# Mutating a minibinder against Barrier-to-autointegration factor-like

The target was Barrier-to-autointegration factor-like, from the nasuta subgroup.

Target sequence: MNRDYPSTSQKQRDFMEPMGDKLVTRLPGIGETLGDRMTNAGYQKASQVLGQYLAVDQNRQEFGHFMKDTCNANTKQSSDCYNGLKEWTREFL

Starting binder sequence: SYEEIREKIRKIIEEEIPKALKESGLSKREVKYIAFMIIVEFHDEVMKIESEEERKKAMEELKKALEEIRNLQ

This is the structural model for those sequences.
């Protein structure tokens, strides 16, 4: 196992704690560029993106549309974010 | 405390959501989004409850609220 390699799995593990006031850039799939776009659209906190994930009834396609429309996320970025939120809600909700 | 969380949840589910759906001009999706954000914020308060027994009860109430919001017509 390569413990020196940061990975999507590491960002997901770091995200697996109570939501709090985490910024959107803490979400898997959302880096500084997408985070800036999300913030400009009114989604500065990860909890706000979680709210939208729940509001679309956890529908992957509708969440993907939200991500594309809001911050121009590609399919990979949207999927990573969706899976991150799915894992979070499974663990904490 | 558990009782405070339960009452906050009750007001959201029984008073605020019905009022918003009837009076606010917001769509059902917008009302659900706002309600989910509020309930998620209560999760942080629940995790701060020191009594394990009270925390479990509050978490159960929170989960029930999320399901009710999900099932809004």
């Amino acid at each position: 196992m390569n413990r020196d390699y940061p990975s999507t799995s590491q960002k997901q593990r770091d995200f697996m704690e109570p939501m709090g006031d985490k910024l959107v850039t803490r979400l898997p799939g959302i880096g500084e560029t997408l985070g800036d776009r999300m913030t400009n659209a009114g989604y500065q906190k990860a909890s706000q993106v979680l709210g939208q994930y729940l509001a679309v009834d956890q529908n992957r396609q509708e969440f993907g549309h939200f991500m594309k429309d809001t911050c121009n996320a590609n399919t990979k970025q949207s999927s990573d974010c969706y899976n991150g939120l799915k894992e979070w809600t499974r663990e904490f909700l | 405390s558990y009782e405070e969380i339960r009452e906050k949840i009750r007001k959201i589910i029984e008073e605020e959501i019905p009022k918003a759906l009837k009076e606010s001009g917001l769509s059902k999706r917008e009302v659900k989004y706002i309600a989910f954000m509020i309930i998620v914020e209560f999760h942080d308060e629940v995790m701060k409850i020191e009594s394990e027994e009270e925390r479990k009860k509050a978490m159960e109430e929170l989960k029930k609220a999320l399901e009710e919001i999900r099932n809004l017509q």

All structures and outcomes here were computed rather than measured, so real binding may differ.

## R29S

Replacing R29 in the binder's second helix with serine reduced predicted binding. The arginine had only grazed target Q52, A55 and V56, yet the mutant could not be placed on the target reliably. Such light contacts did not readily explain the loss. The starting design remained the baseline.

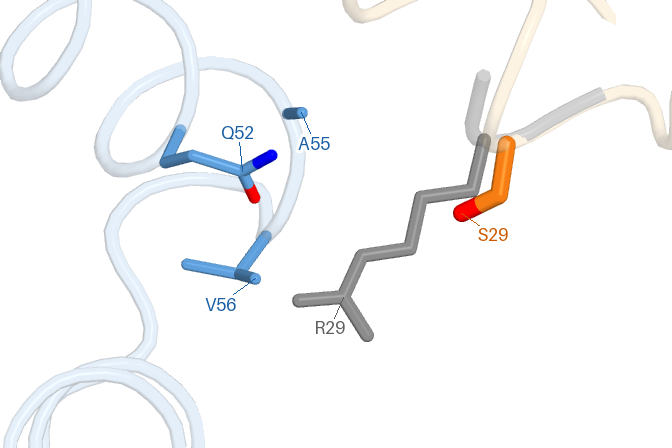
Binder R29S near target Q52, A55 and V56, with the old side chain in gray, the new one in orange and target residues in blue. These views use one predicted model apiece and draw its polar contacts as dashes; the description keeps to bonds found in a majority of the models.

## F36Y/M37L

With F36Y and M37L, both in helix 2, computed binding went up sharply. Each position kept its partners: binder Y36 lay against target L54 and A55, and binder L37 against target Q48. Binder R29 also gained a hydrogen bond to target Q52.

Tyrosine keeps the aromatic ring and adds a hydroxyl, while leucine is hydrophobic like methionine but less flexible. Either might have refined the fit, but their effects could not be separated. Both were carried into the new baseline.

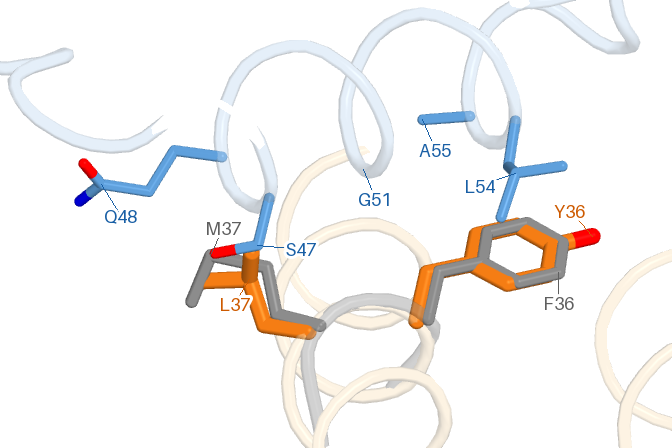
Binder F36Y/M37L with target S47, Q48, G51, L54 and A55.

## Y33R/Y36S

The Y33R/Y36S mutant was predicted to bind far more weakly and was discarded. In the baseline, binder Y33 rested on target Y43, G51 and Q52, while binder Y36, a helical turn away, covered target L54 and A55. Without these rings, no dependable binding arrangement emerged. Flexible, charged arginine and small serine probably could not replace their broad packing surfaces.

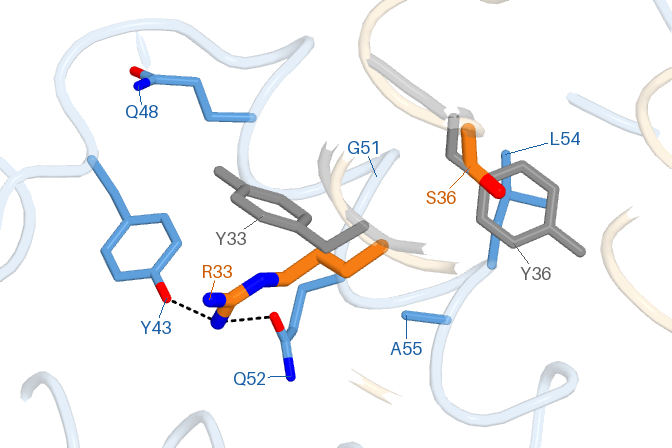
Binder Y33R/Y36S beside target Y43, G51, Q52, L54 and A55.

## Y33H/V40L

The calculation strongly disfavored Y33H combined with V40L, and the baseline stood. Binder H33 touched target G51 and A55, giving up the tyrosine's packing on target Y43 and Q52. Further along helix 2, L40 kept valine's contact with target L50 and also reached target L54.

Elsewhere, binder R29 traded its hydrogen bond to target Q52 for a salt bridge with target E62, and binder K63 settled against target L93. This mutant alone could not show which mutation was responsible for the loss.

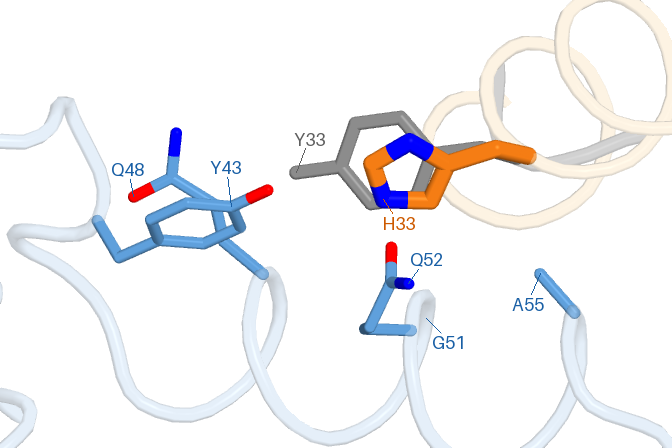
Binder Y33H among target Y43, Q48, G51, Q52 and A55.

## Y33G/D44S

Predicted binding was greatly reduced by Y33G/D44S, so neither mutation was kept. Glycine removed the ring that had covered target Y43, G51 and Q52. Serine replaced binder D44, a helix 2 residue that had hydrogen-bonded to the backbone of target G20. The mutant's position on the target was uncertain, and changes at either site could have contributed.

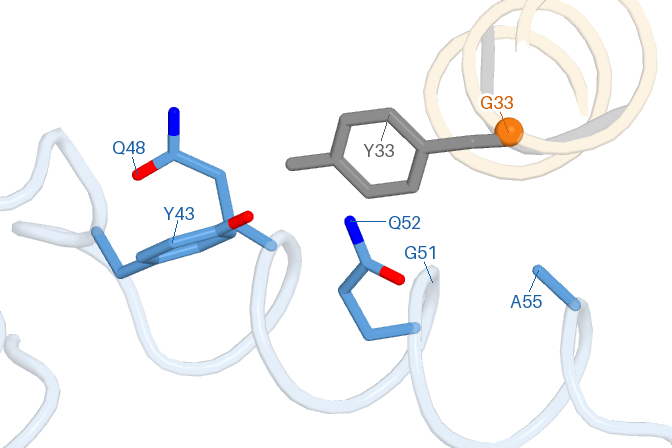
Binder Y33G, overlaid on the baseline's pose, near target Y43, G51 and Q52.

## D44L

On its own, D44L sent computed binding down steeply and was dropped. Leucine still lay against target G20, but its side chain could not accept the hydrogen bond that aspartate had formed. The bond from binder R29 to target Q52 also disappeared. Exposed loop backbone generally needs water or a polar partner, so covering it with hydrocarbon was probably costly.

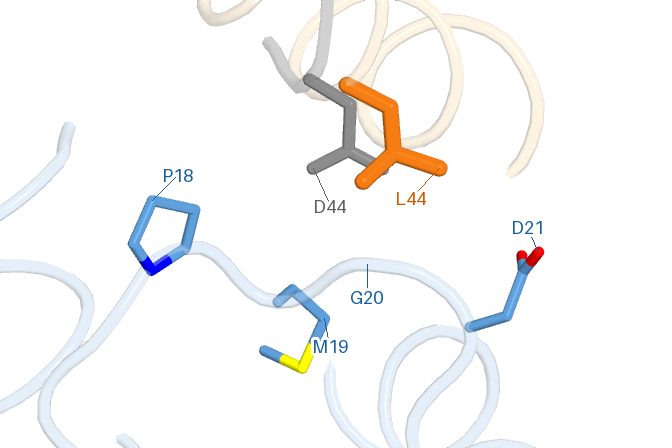
Binder D44L next to target P18, M19, G20 and D21.

## V40L

The single mutant V40L was predicted to bind more tightly and became the baseline. Valine had reached target L50, whereas the longer leucine spanned target L50 and L54, hydrophobic neighbors on one face of a helix. Fuller coverage of that patch was a likely reason for the gain, perhaps helped by leucine's greater preference for helices.

This result also clarified Y33H/V40L. The two mutants differed only at binder position 33, which pointed to histidine as the source of the earlier loss.

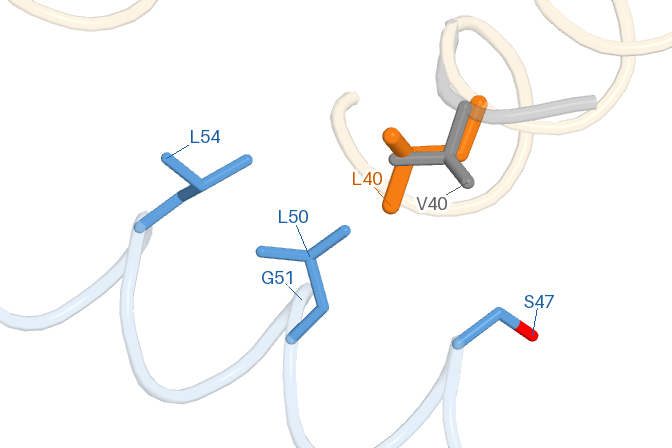
Binder V40L facing target S47, L50, G51 and L54.

## E7N/L62I

Pairing E7N in helix 1 with L62I in helix 3 improved predicted binding, and both mutations joined the baseline. The contacts did not explain why. Binder position 7 had no consistent contact with the target before or after. Binder L62 had brushed target L93, but I62 made no lasting contact, and binder M59 lost its packing on that same target leucine. An effect within the binder's own fold was possible, though neither mutation could be credited alone.

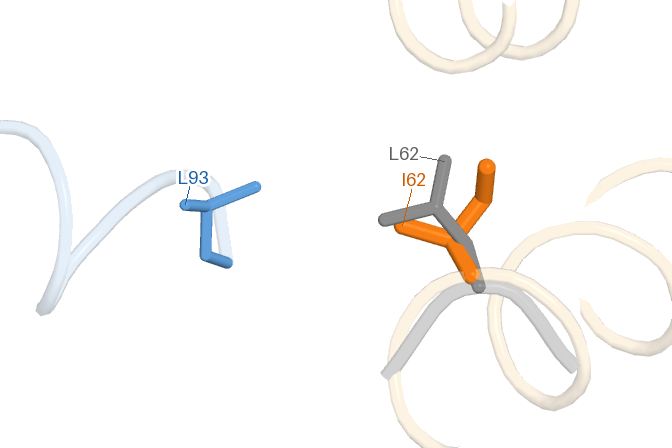
Binder L62I and target L93.

## D44R

Predicted binding was essentially unchanged by D44R, so the baseline kept aspartate. Arginine gave up the hydrogen bond to the backbone of target G20 and leaned on that residue instead. It formed a salt bridge with target D21 but also came close to the positive charge of target K45. Binder M59 regained its packing on target L93.

These gains and costs may have cancelled. Unlike leucine, arginine offered this loop a new polar interaction in exchange for the one it removed.

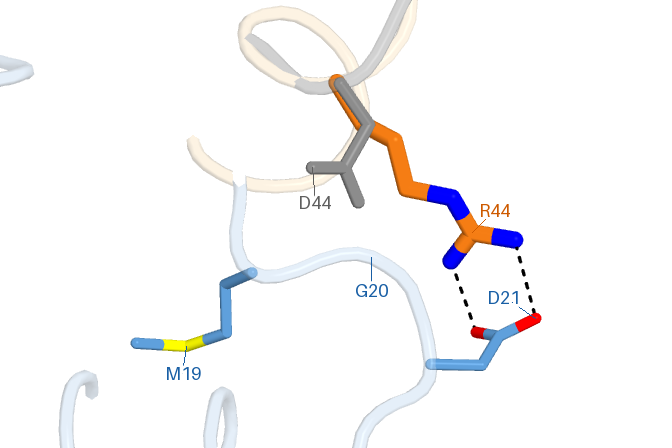
Binder D44R alongside target M19, G20 and D21.

## R29M/Y36K

Computed binding fell a long way with R29M/Y36K, and the mutant was set aside without a reliable model of its complex. Binder R29 had only skimmed target Q52, A55 and V56, whereas binder Y36 had packed against target L54 and A55. A charged lysine seemed a poor match for those nonpolar side chains. However, R29S had already shown that position 29 was sensitive, so both mutations remained suspects.

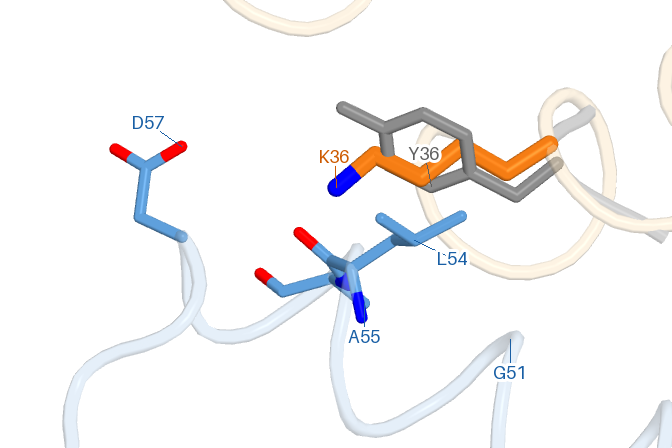
Binder Y36K, superimposed on the baseline's pose, with target G51, L54, A55 and D57.

## L37Q/L40K

The double mutant L37Q/L40K was strongly disfavored by the calculation, and both leucines stayed. Binder L37 had sat against target Q48, and binder L40 against target L50 and L54. With polar residues at both sites, the prediction no longer settled on a trustworthy complex. Burying lysine's charge between the target leucines would be expected to be costly, although this pair did not isolate that effect.

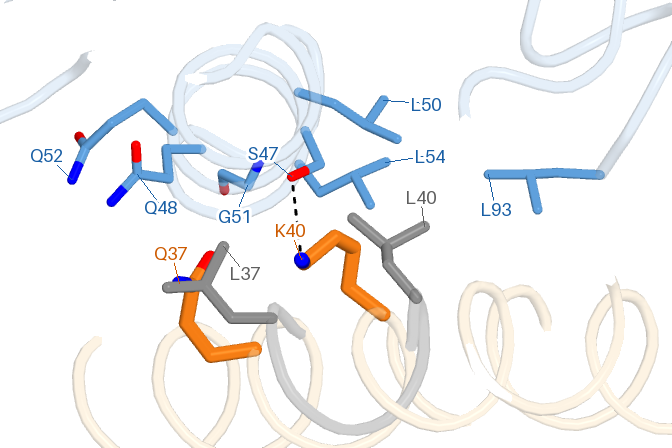
Binder L37Q/L40K near target S47, Q48, L50 and L54.

## L37D/K63E

Introducing L37D in helix 2 and K63E in helix 3 greatly reduced predicted binding, and neither was retained. Binder L37 had packed against target Q48, while binder K63 had made only glancing contact with target L93. The mutant's binding geometry was too uncertain to interpret. Aspartate is short, charged and a poor helix former, so it plausibly disturbed the packing, but the charge reversal at position 63 could also have mattered.

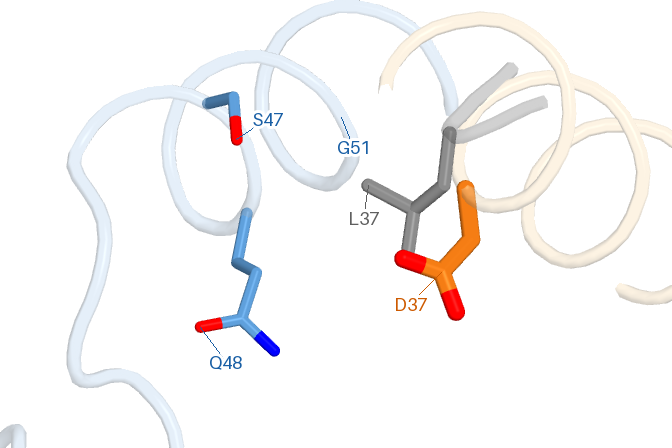
Binder L37D beside target S47, Q48 and G51.

## L40F/L66I

The L40F/L66I mutant was predicted to bind much more weakly and was not carried forward. Binder F40 touched target S47 and G51 as well as L50 and L54, and I66 in helix 3 kept the contact with target L93. Binder R29 also gained packing on target A55 and V56.

However, binder H43 lost its packing on target W88 and L93 and its hydrogen bond to the backbone of target F92, while binder D44 approached the like charge of target D21. The bulky ring may have shifted the helix, though L66I could have contributed. Added contacts in one place had come with losses in another.

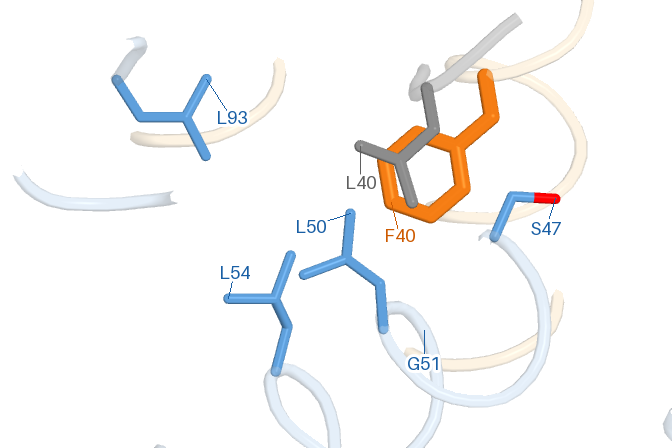
Binder L40F with target S47, L50, G51, L54 and L93.

## M59T

Computed binding went down with M59T in helix 3, so methionine was retained. It had lightly touched target F92 and L93, whereas threonine grazed only F92. That small difference offered only a partial explanation. Threonine is shorter and branches close to the backbone, so it may also have suited the binder's helix less well.

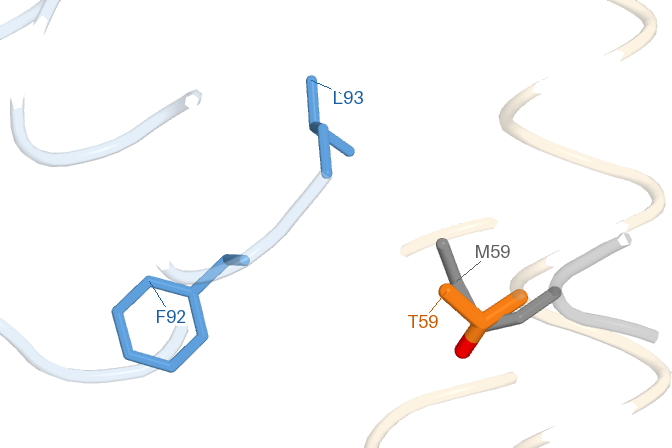
Binder M59T near target F92 and L93.

## L37Q

Taken alone, L37Q reduced predicted binding, and the baseline kept leucine. Glutamine preserved the packing on target Q48 and added a hydrogen bond to the backbone of target S47. Binder R29 also gained packing on target A55 and a salt bridge with target E62.

The new interactions perhaps failed to repay the cost of removing water from a polar amide. The loss was smaller than with L37Q/L40K on the same baseline, which indicated that the lysine had done further harm.

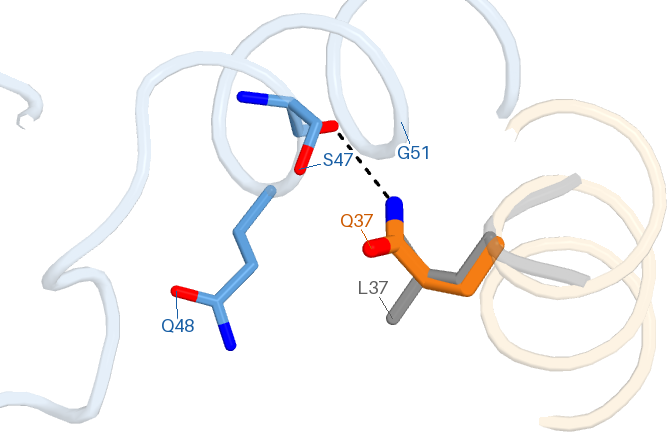
Binder L37Q facing target S47, Q48 and G51.

## L40V/H43R

Combining L40V and H43R in helix 2 caused a large drop in computed binding, and the baseline was kept. Binder V40 retained its contact with target L50 but no longer reached L54. Binder R43 preserved the hydrogen bond to the backbone of target F92 and packed against target F92 and L93, but lacked histidine's contact with target W88.

Undoing the favorable V40L probably accounted for some of the drop. Losing the histidine ring beside the tryptophan may have added to it, but H43R was not tested alone.

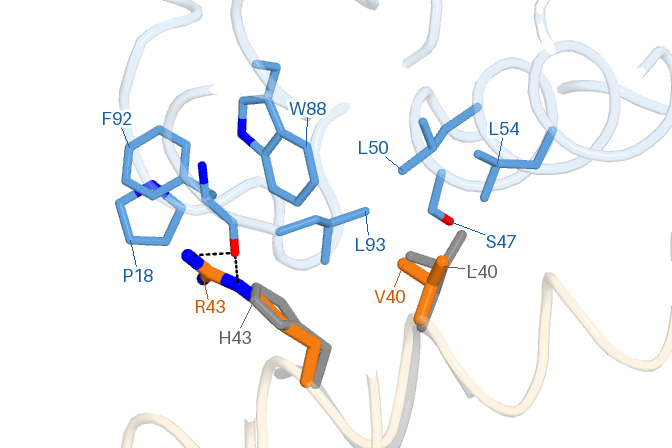
Binder L40V/H43R among target L50, L54, W88, F92 and L93.

## Y33G

By itself, Y33G was heavily disfavored by the calculation and was rejected. In this baseline, binder Y33 lay over target G51 and Q52, and without it no convincing placement was found. Target G51 has no side chain, which probably left a shallow surface suited to a broad ring. A glycine in the binder could not cover that surface and might also have loosened helix 2. Together with the histidine result, this suggested a need for a large aromatic residue.

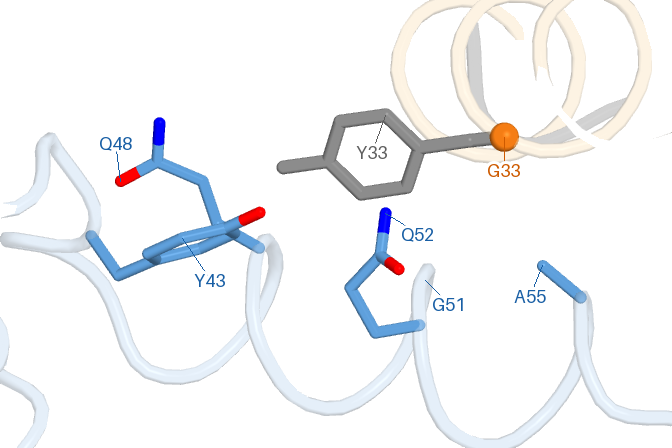
Binder Y33G with target Y43, Q48, G51, Q52 and A55.

## R70D

The R70D mutant, a charge reversal in helix 3, was predicted to bind more weakly and was not adopted. Binder R70 had formed a salt bridge with target D57 in the starting design, though in this baseline the two were only just in contact. Aspartate made no persistent contact with the target. Exchanging a loose attraction to target D57 for possible repulsion was a plausible cause.

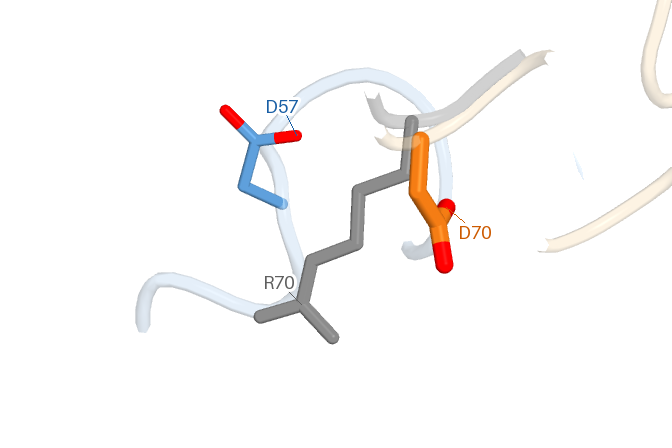
Binder R70D and target D57.

## The final design

The best design carried E7N/F36Y/M37L/V40L/L62I. It was predicted to bind far more tightly than the starting binder, and its interface was modelled with confidence.

Final binder sequence: SYEEIRNKIRKIIEEEIPKALKESGLSKREVKYIAYLIILEFHDEVMKIESEEERKKAMEEIKKALEEIRNLQ

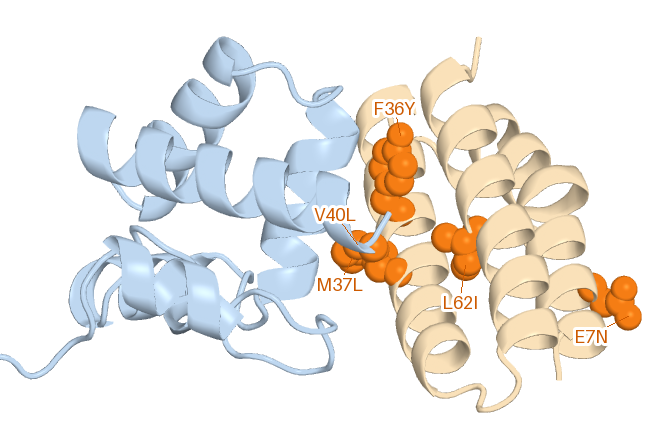
The whole final complex, with the target in pale blue, the binder in pale orange and side chains that differ from the start as orange spheres.

## What the predictions favored for this target

Binder helix 2 carried most of the interface. The predictions favored a large aromatic residue at position 33, where tyrosine covered target G51 and Q52, and leucine over valine at position 40, spanning target L50 and L54. Between them, binder Y36 against target L54 and A55 and binder L37 against target Q48 were favored as a pair.

Further along, the preferred chemistry was more polar. Binder H43 combined packing on target W88 and L93 with a hydrogen bond to the backbone of target F92. Binder position 44 did about equally well with aspartate bonding to target G20 or arginine pairing with target D21. In helix 3, binder L66 supplied hydrophobic packing on target L93.

The calculations argued against glycine or histidine at binder position 33, glutamine at 37, lysine at 40 and leucine at 44. Serine or lysine at 36, aspartate at 37, phenylalanine at 40 and arginine at 33 or 43 appeared only in disfavored pairs, so those warnings were less certain. Even at the edge of the interface, the predictions favored keeping the long side chains of binder R29, M59 and R70 over the shorter replacements tried.